# Substitutions in an antibody Fv against an XRE-family HTH domain

The target is a DNA-binding transcriptional regulator (XRE-family HTH domain) from the Terrabacteria group.

Target sequence: MNNSLRAIRKSKGVTQAFISRELGYSYPSGYANIEMGRVKLSLHNAMKIAEILNVDVEDIFFDDELHTKGKKNNSA

Starting Fv, with each chain numbered sequentially: VH: QVQLVQSGAEVKKPGASVKVSCKAFGYNLILRRIHWVRQAPGQGLEWVGWIRFYNGNTNYAQKFQGRVTMTRDTSISTAYMELSRLRSDDTAVYYCARPGILDDKGHIWGQGTMVTVSS VL: DIQMTQSPSSVSASVGDRVTIACRASESVSILFNWYQQRPGKAPQLLIYAASNLKSGVPSRFSGSGSGTDFTLTINSLQPEDFATYYCQQTLAGPYTFGGGTKLEIK

The two are predicted to dock like this:
């Protein structure tokens, strides 16, 4: 679940169906699955959604690889 | 540490233009917008506009439309604001900022640039 | 444009007092709303983001509340370093307007 994305979308009064169509999906579920976390939010889609919602990409997208060294499961 | 460092104070005559720079250190601005905010002496904060760093798209307050131009250079992580046809009431400290809306990560303000417009 | 009406414009208070500052948006901004503190000669600093969340490092005596159009900043047990000017800002839509400010002065 991407809570920031959902909060921003709802606050701006934008429907899931609208964003889904703008991203090129045939059905609202295309975007809805991204918002729910069922489908990973790619950087490409994050950039498109940020333009649609008029926000920064980093308001809706965080990539650990861009900001932190790869934390992996302990092997010891 | 993350910093936004702005160019130094400017003194200008009415009718001139000024270009203020804002350079980021310790952070990649590519996924951010840089906002510009000004504050006249003894007055409140006034939003001027923003520039989206990766594509250069801008949004300006109506009051400044036609007089402000915001640009950026991604290779040196620097944003610019140019204000033309200066008037005495453009005298203000001009800040660049990187505000967050749902978190405080990377939220930072530049130190401000005093622009004085006098004859 | 969304107007942000901040009140009072100034307040005089003593150390230890509880101070409440109000901000009203001309239309709903949901929780897309920030509070800033500005000390003389300094840039503004974020206190509260998304209406009610304290920025990391901000003392717990600061709190924010509200959603939609009516927002409140509360400072419990005022300290000497809290005498500054406070601004609200809506972050829903450009122009991202600020309130007129509240100057908090020592009594």
């Amino acid at each position: 679940m991407n809570n920031s994305l959902r909060a921003i979308r709802k606050s701006k009064g934008v429907t899931q169906a609208f964003i889904s169509r703008e991203l090129g999906y045939s059905y609202p579920s295309g975007y809805a699955n991204i918002e729910m976390g069922r489908v990973k939010l790619s950087l490409h889609n994050a950039m498109k959604i940020a333009e649609i919602l008029n926000v920064d990409v980093e308001d809706i997208f965080f990539d650990d690889e861009l900001h932190t060294k790869g934390k992996k499961n302990n092997s010891a | 540490q993350v910093q936004l460092v702005q160019s130094g104070a400017e003194v200008k005559k009415p009718g001139a233009s000024v270009k203020v720079s804002c350079k980021a250190f310790g952070y990649n601005l590519i996924l951010r917008r840089i906002h510009w905010v000004r504050q006249a002496p003894g007055q409140g904060l006034e939003w001027v506009g923003w520039i989206r760093f990766y594509n250069g798209n801008t949004n300006y307050a109506q009051k400044f439309q036609g007089r402000v131009t915001m640009t950026r250079d991604t290779s040196i992580s620097t944003a610019y604001m140019e204000l033309s046809r200066l008037r005495s009431d453009d005298t203000a400290v001009y800040y660049c900022a990187r505000p967050g809306i749902l978190d405080d990560k990377g939220h930072i303000w530049g130190q401000g640039t005093m622009v004085t417009v006098s004859s | 444009d969304i107007q942000m009406t901040q009140s009072p414009s100034s307040v005089s208070a003593s150390v230890g007092d509880r101070v409440t500052i109000a901000c009203r948006a001309s239309e709903s901004v949901s929780i897309l709303f920030n509070w800033y503190q500005q000390r003389p000669g300094k840039a503004p600093q974020l206190l509260i983001y998304a209406a009610s969340n304290l920025k990391s490092g901000v003392p717990s005596r600061f709190s924010g509340s509200g959603s939609g159009t009516d927002f409140t900043l509360t400072i419990n047990s005022l300290q000497p370093e809290d005498f500054a000017t406070y601004y609200c800002q809506q972050t829903l839509a450009g122009p991202y307007t600020f309130g007129g400010g509240t100057k908090l002065e020592i009594k």

All structures and binding outcomes described here are computational predictions, not measurements.

## VH Leu31→His and Arg52→Trp

VH Leu31, in CDR-H1, rests against target Leu43, Val57, Glu58 and Leu66, with backbone-to-backbone hydrogen bonds to Val57 and Glu58. VH Arg52, in CDR-H2, forms a salt bridge with target Glu51 and hydrogen-bonds to the Val55 backbone. With histidine and tryptophan in their places, the variant ranks far lower, and the starting Fv remains the working design. No reliable pose emerges, and the pair alone cannot show which substitution is responsible.

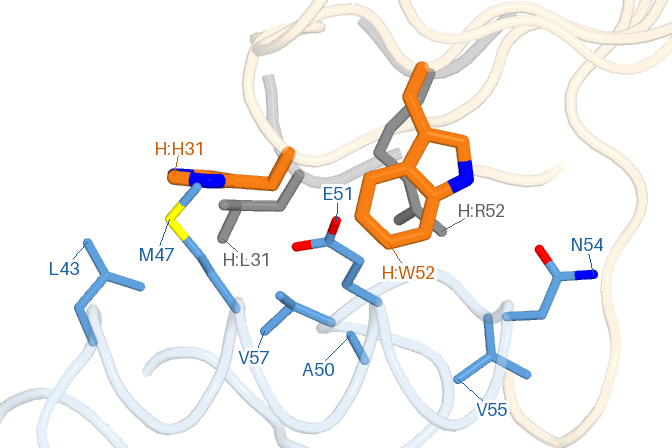
VH Leu31→His and Arg52→Trp, with old side chains in gray, new ones in orange and target residues, including Leu43, Glu51 and Val57, in blue. In every panel, a dashed line is a polar contact in that particular model; only those that persist from model to model count as bonds in the text.

## VH Leu31→His

Histidine alone now replaces the leucine that covers target Leu43, Val57 and Leu66. Predicted affinity is essentially unchanged. The ring keeps these contacts and the backbone bond to Val57, although it loses Glu58, and VH Tyr27 leaves target His67. Histidine seems an adequate cover for this patch, which points to Trp52 as the main liability in the preceding pair. Leucine stays.

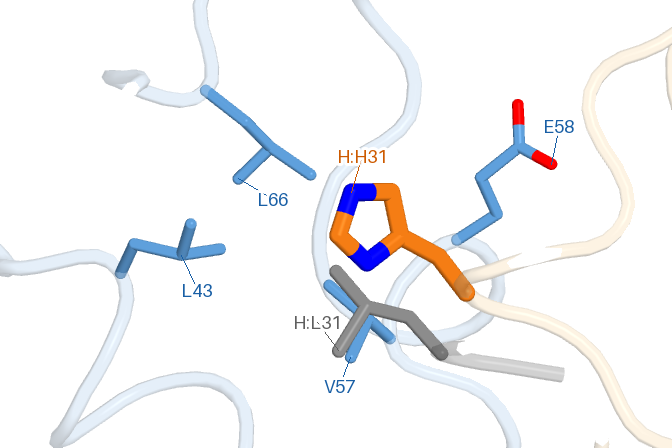
VH Leu31→His beside target Leu43, Val57, Glu58 and Leu66.

## VH Arg52→His

The arginine that reaches target Glu51 and the Val55 backbone becomes histidine. The modelled interface deteriorates sharply, leaving the pose uncertain, and arginine is retained. A shorter, mostly neutral imidazole probably cannot match its reach and hydrogen bonding.

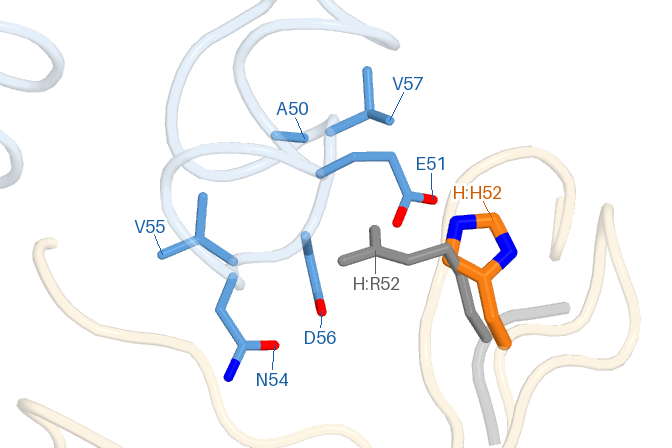
VH Arg52→His, laid onto the earlier design's pose, near target Glu51 and Val55.

## VH Trp50→Tyr

VH Trp50, in CDR-H2, only grazes target Asn54. A tyrosine here ranks about the same and is not adopted. It hydrogen-bonds to Asn54, but that bond may merely repay the cost of removing water from the polar groups.

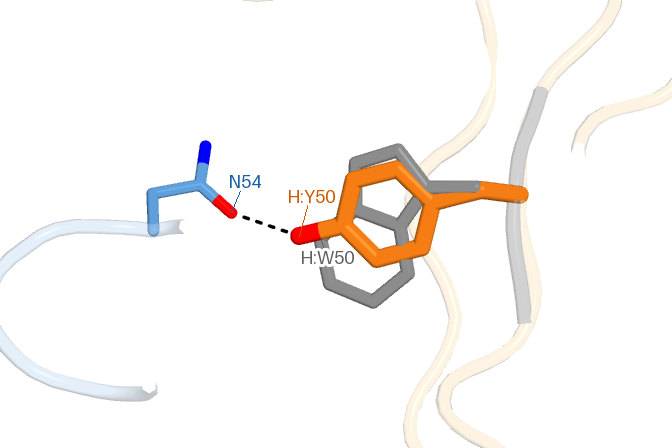
VH Trp50→Tyr near target Asn54, with the old binder laid onto the new pose.

## VH Arg32→Tyr and Tyr54→Leu

VH Arg32, in CDR-H1, forms a salt bridge with target Glu58, while VH Tyr54, in CDR-H2, lies against Met47 and hydrogen-bonds to Glu51. Changing them to tyrosine and leucine is computed to be highly unfavorable, and neither is kept. The complex cannot be placed reliably. Loss of the charge pair, the aromatic side chain or both could be the cause.

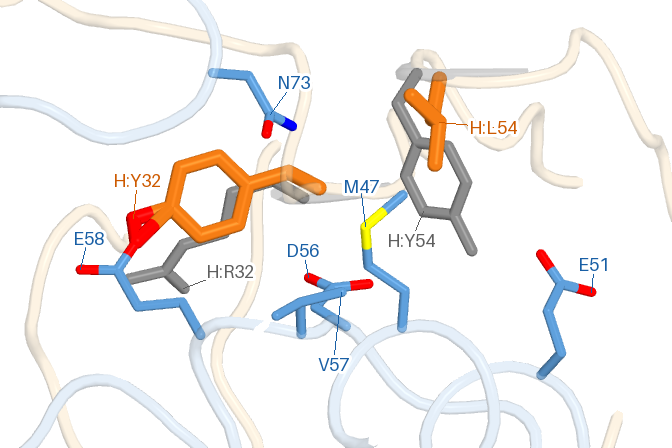
VH Arg32→Tyr and Tyr54→Leu with target Met47, Glu51 and Glu58.

## VH Tyr27→Asn

In CDR-H1, VH Tyr27 hydrogen-bonds to target Glu58 and touches His67. Asparagine leaves the ranking about level, so the working design stands. The new residue instead bonds through its backbone to target Asn74, suggesting that the tyrosine's contacts are replaceable.

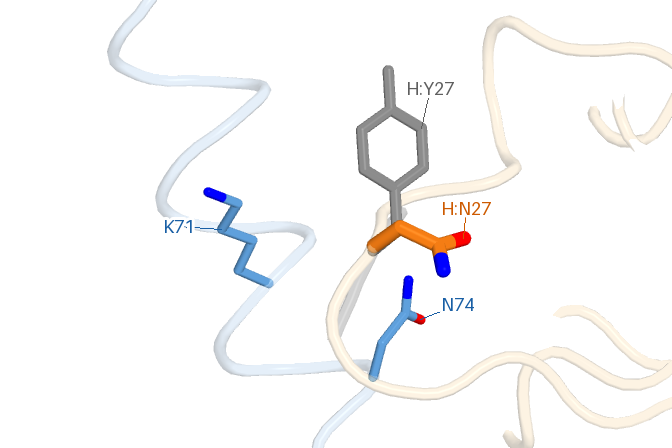
VH Tyr27→Asn near target Lys71 and Asn74, with the old binder laid onto the new pose.

## VH Leu31→Thr and Arg52→Glu

Threonine replaces the leucine on the target's Leu43 and Val57 patch, and glutamate replaces the arginine paired with target Glu51. This variant is expected to be a much weaker binder and is set aside. It has no dependable pose. Repulsion from Glu51 is plausible, as is poor coverage by the small, β-branched threonine, but their effects cannot be separated.

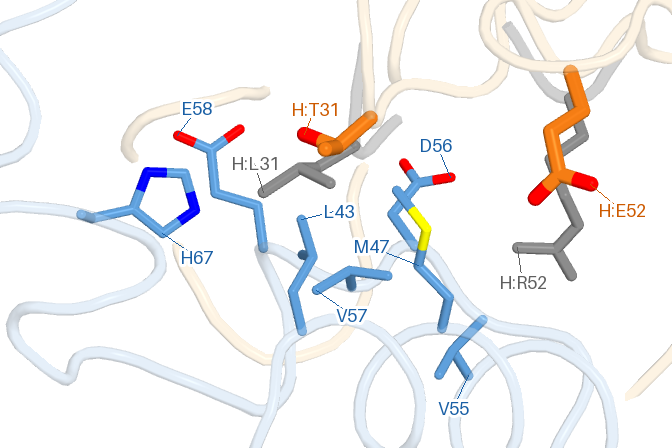
VH Leu31→Thr and Arg52→Glu with target Leu43, Val55, Val57 and Glu58.

## VH Tyr54→Pro

Proline takes the place of the tyrosine that contacts target Met47 and Glu51. The variant ranks lower and is dropped. Its binding geometry is unresolved, but proline removes the aromatic surface and restricts the backbone, which may distort CDR-H2.

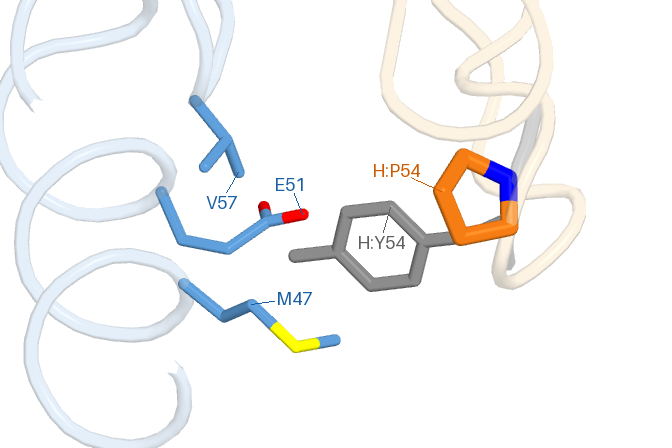
VH Tyr54→Pro beside target Met47, Glu51 and Val57.

## VL Ser30→Leu

VL Ser30, in CDR-L1, touches and hydrogen-bonds to target Ser11. Leucine is computed to be roughly neutral and is not carried forward. It leans on target Lys12 in a shifted pose, where VH Asp103 gains target Phe62 and VL Leu92 loses its packing against Lys12. These and other exchanges apparently cancel.

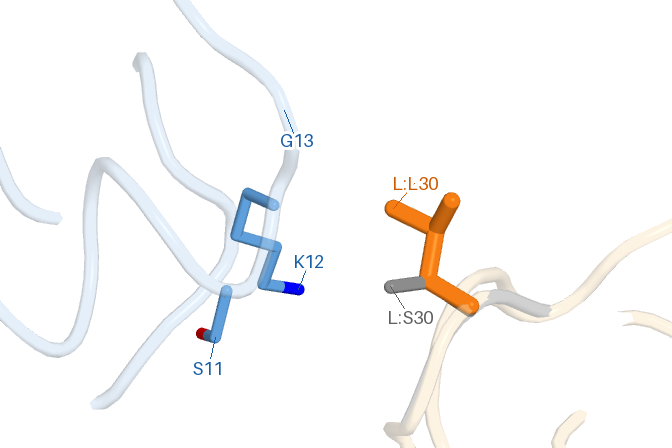
VL Ser30→Leu near target Ser11, Lys12 and Gly13, with the old binder laid onto the new pose.

## VH Ile101→Val

VH Ile101, in CDR-H3, sits against target Val55 and Asp59. Shortening it to valine makes little difference to the ranking, and isoleucine remains. Valine holds the same partners, with minor rearrangements elsewhere, so the missing methyl group probably contributes little.

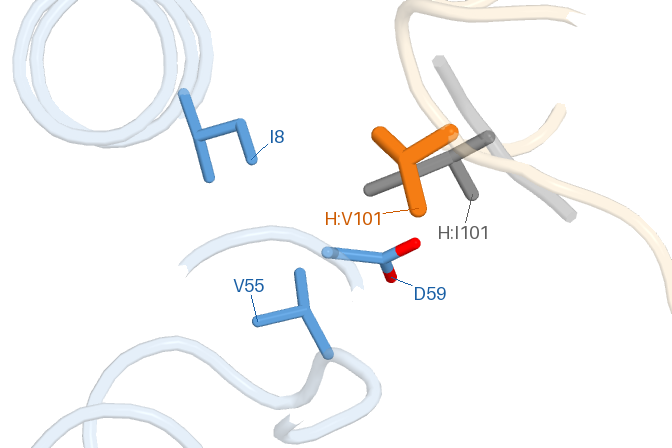
VH Ile101→Val with target Ile8, Val55 and Asp59.

## VH Tyr54→Phe and Asn57→Asp

Phenylalanine removes the VH Tyr54 hydroxyl that bonds to target Glu51, while aspartate replaces VH Asn57, a CDR-H2 residue in marginal contact with that glutamate. Together they leave expected affinity about the same, and neither is adopted. The phenyl ring contacts target Met47, Glu51 and Val57. The aspartate brings a like charge near Glu51, and VH Arg52 loses its salt bridge. Ring packing may offset these polar losses, or the lost bonds may matter little.

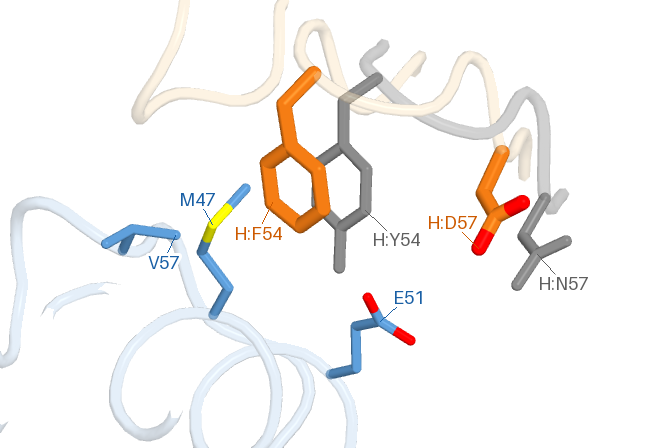
VH Tyr54→Phe and Asn57→Asp with target Met47, Glu51 and Val57.

## VH Leu31→Ile

The leucine that covers target Leu43 and Leu66 and pairs with the backbone of Val57 and Glu58 becomes its isomer, isoleucine. This substitution is expected to reduce affinity greatly, and it is discarded. No trustworthy pose is available to explain why. Since histidine is tolerated, shape is a likelier cause than polarity: branching at the β-carbon may crowd the paired backbones.

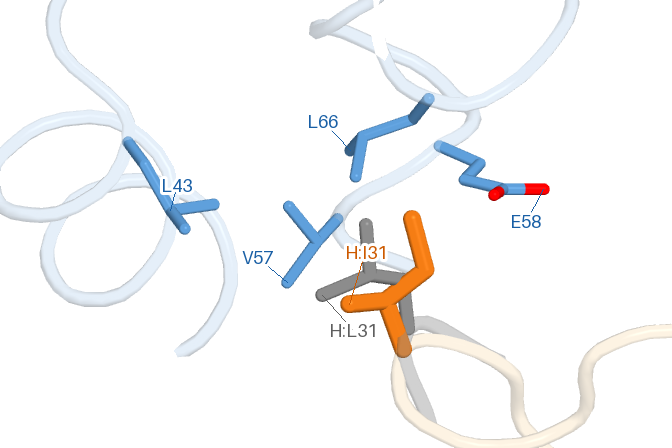
VH Leu31→Ile, laid onto the earlier design's pose, with target Leu43, Val57, Glu58 and Leu66.

## VH Arg52→Phe

Phenylalanine replaces the arginine that links target Glu51 and the Val55 backbone. The result is computed to be unfavorable, with no well-defined pose, so arginine stays. A phenyl ring offers neither charge nor a hydrogen-bond donor. Because an earlier variant loses the salt bridge without a net penalty, the bond to Val55 may be the more important loss.

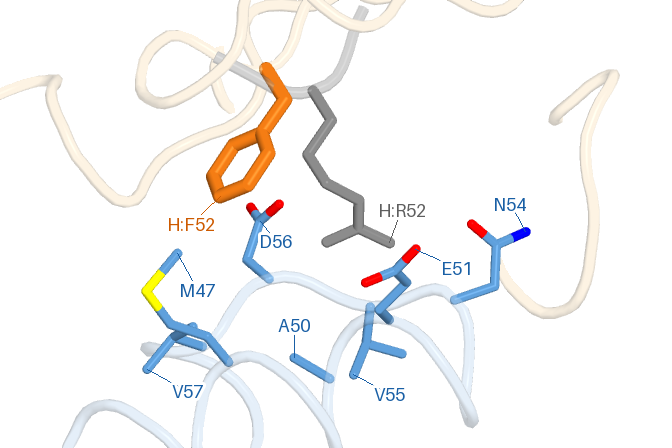
VH Arg52→Phe near target Glu51, Asn54 and Val55.

## VH Leu31→Tyr

Tyrosine replaces the leucine lying against target Leu43, Val57, Glu58 and Leu66. The modelled interface improves, and this variant becomes the working design. The ring contacts Leu43, Val57 and Leu66, and the backbone bonds to Val57 and Glu58 persist. As the pose shifts, VL Tyr96 gains a hydrogen bond to target Asn54 and VH Tyr27 leaves target His67. A broad ring without β-branching probably covers the hydrophobic patch well, although the shift itself may contribute.

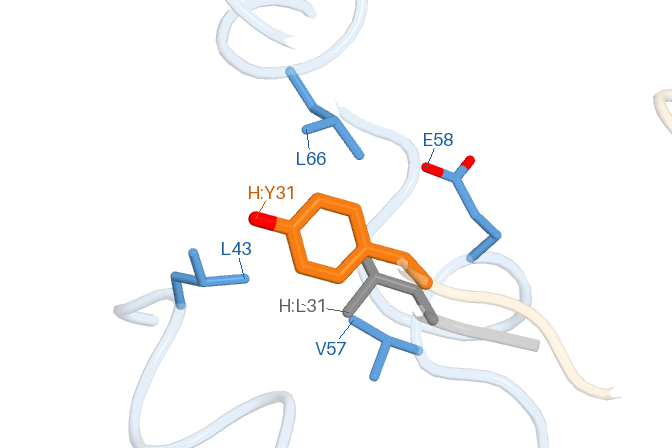
VH Leu31→Tyr with target Leu43, Val57, Glu58 and Leu66.

## VH Trp50→Arg

On the design carrying VH Tyr31, arginine replaces the tryptophan that skims target Asn54. The variant ranks lower, so tryptophan is kept. Arginine hydrogen-bonds to Asn54, but the pose moves and VH Tyr31 loses its backbone bond to target Glu58. As with tyrosine at VH position 50, the new bond brings no evident benefit, and here the displacement may outweigh it.

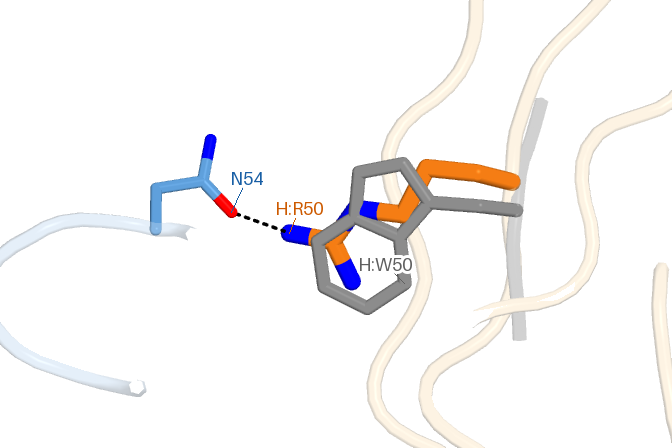
VH Trp50→Arg beside target Asn54.

## VH Ile101→Leu

The CDR-H3 isoleucine touching target Val55 and Asp59 becomes leucine. The substitution is expected to enhance affinity and joins the working design. Leucine keeps those contacts and also reaches Ile8 on a target helix. Moving the branch outward seems to put nonpolar bulk where neither isoleucine nor valine places it.

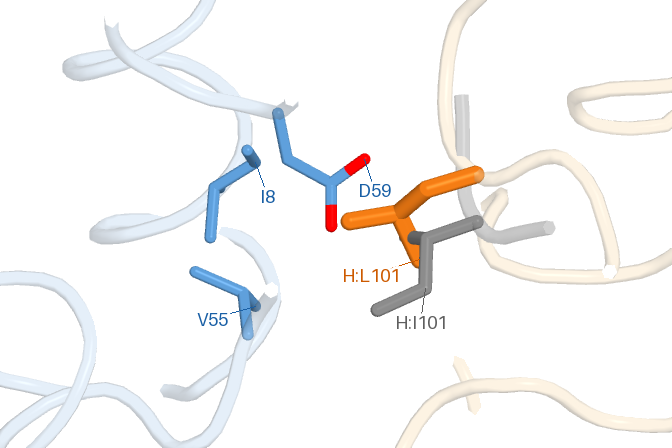
VH Ile101→Leu with target Ile8, Val55 and Asp59.

## VH Tyr31→Gln

Glutamine replaces the tyrosine spread over target Leu43, Val57 and Leu66. The modelled interface deteriorates, and tyrosine is retained. Glutamine preserves the backbone bonds to Val57 and Glu58 but packs only against Val57. Backbone pairing thus appears to need support from a side chain that covers the wider patch.

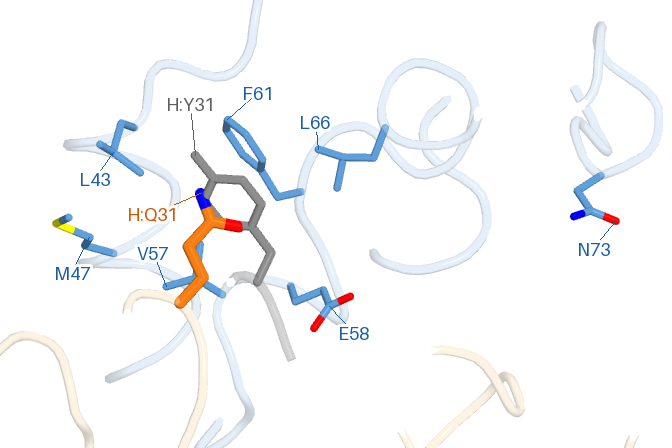
VH Tyr31→Gln near target Leu43, Val57, Glu58 and Leu66.

## VL Ser30→Arg and Gly94→Asp

Arginine replaces the serine bonded to target Ser11, and aspartate replaces VL Gly94, a CDR-L3 residue with no consistent target contact. This variant is expected to be a stronger binder, and both substitutions enter the working design.

VL Arg30 lies along target Lys12 and Gly13, while VL Asp94 hydrogen-bonds to target Asn54, which VL Tyr96 releases. VH Tyr54 gains a bond to the target Met47 backbone, VH Leu102 trades target Ser4 for Ser11, and VH Arg52 loses its salt bridge. Wider coverage of the helix end and the new bond to Asn54 may both help, but neither substitution is tested alone.

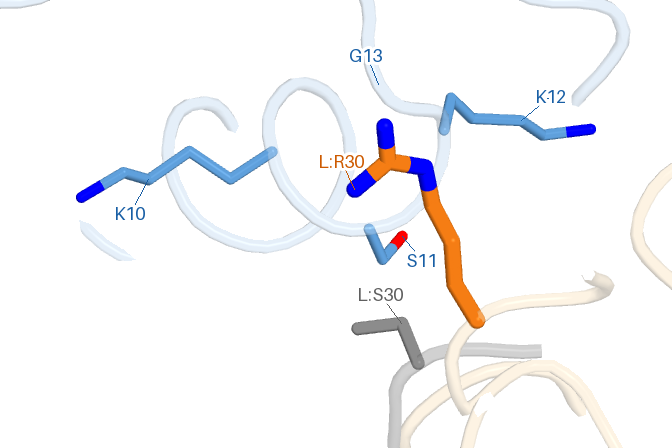
VL Ser30→Arg with target Lys10, Ser11, Lys12 and Gly13.

## VH Leu31→Tyr and Ile101→Leu with VL Ser30→Arg and Gly94→Asp

The best design overall combines these four substitutions. It ranks far higher than the starting Fv, and its interface is predicted with confidence.

Final sequence: VH: QVQLVQSGAEVKKPGASVKVSCKAFGYNLIYRRIHWVRQAPGQGLEWVGWIRFYNGNTNYAQKFQGRVTMTRDTSISTAYMELSRLRSDDTAVYYCARPGLLDDKGHIWGQGTMVTVSS VL: DIQMTQSPSSVSASVGDRVTIACRASESVRILFNWYQQRPGKAPQLLIYAASNLKSGVPSRFSGSGSGTDFTLTINSLQPEDFATYYCQQTLADPYTFGGGTKLEIK

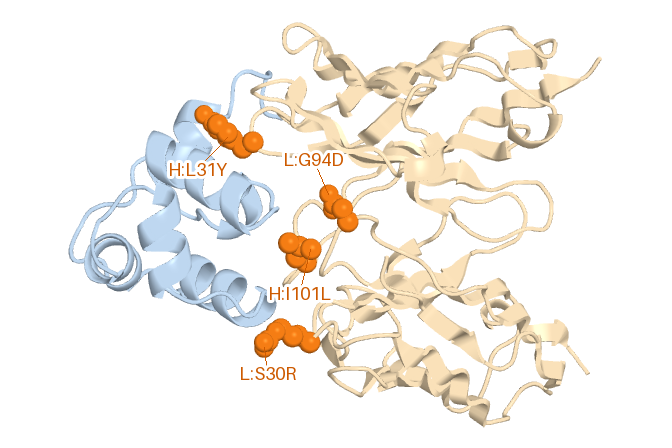
The whole final complex, with the target in pale blue, the binder in pale orange and side chains that differ from the start as orange spheres.

## What the target wants from a binder

The predictions favor well-shaped packing at two sites. At VH position 31, tyrosine ranks best, covering target Leu43, Met47 and Val57 in the final model while its backbone pairs with Val57 and Glu58. At VH position 101, leucine spans target Ile8, Val55 and Asp59, with VH Leu102 alongside on Ala7, Ile8 and Ser11.

Polar contacts surround these sites. VH Arg52 ranks above every replacement tried, perhaps because it reaches the target Val55 backbone, and an aromatic ring at VH position 54 appears to suit target Met47. VH Arg32, Arg33 and Arg98 meet the target's acidic Asp56, Glu58 and Asp59, although their individual contributions are untested. On VL, Arg30 and Asp94 are favored as a pair, facing target Lys12 and Asn54.

The predictions disfavor isoleucine or glutamine at VH position 31, histidine or phenylalanine at 52, proline at 54 and arginine at 50, as well as replacing VH Arg32 and Tyr54 together with tyrosine and leucine. An added hydrogen bond does not by itself raise the ranking, and the favored designs extend side-chain coverage while preserving the bonds to the target backbone from Val55 to Glu58.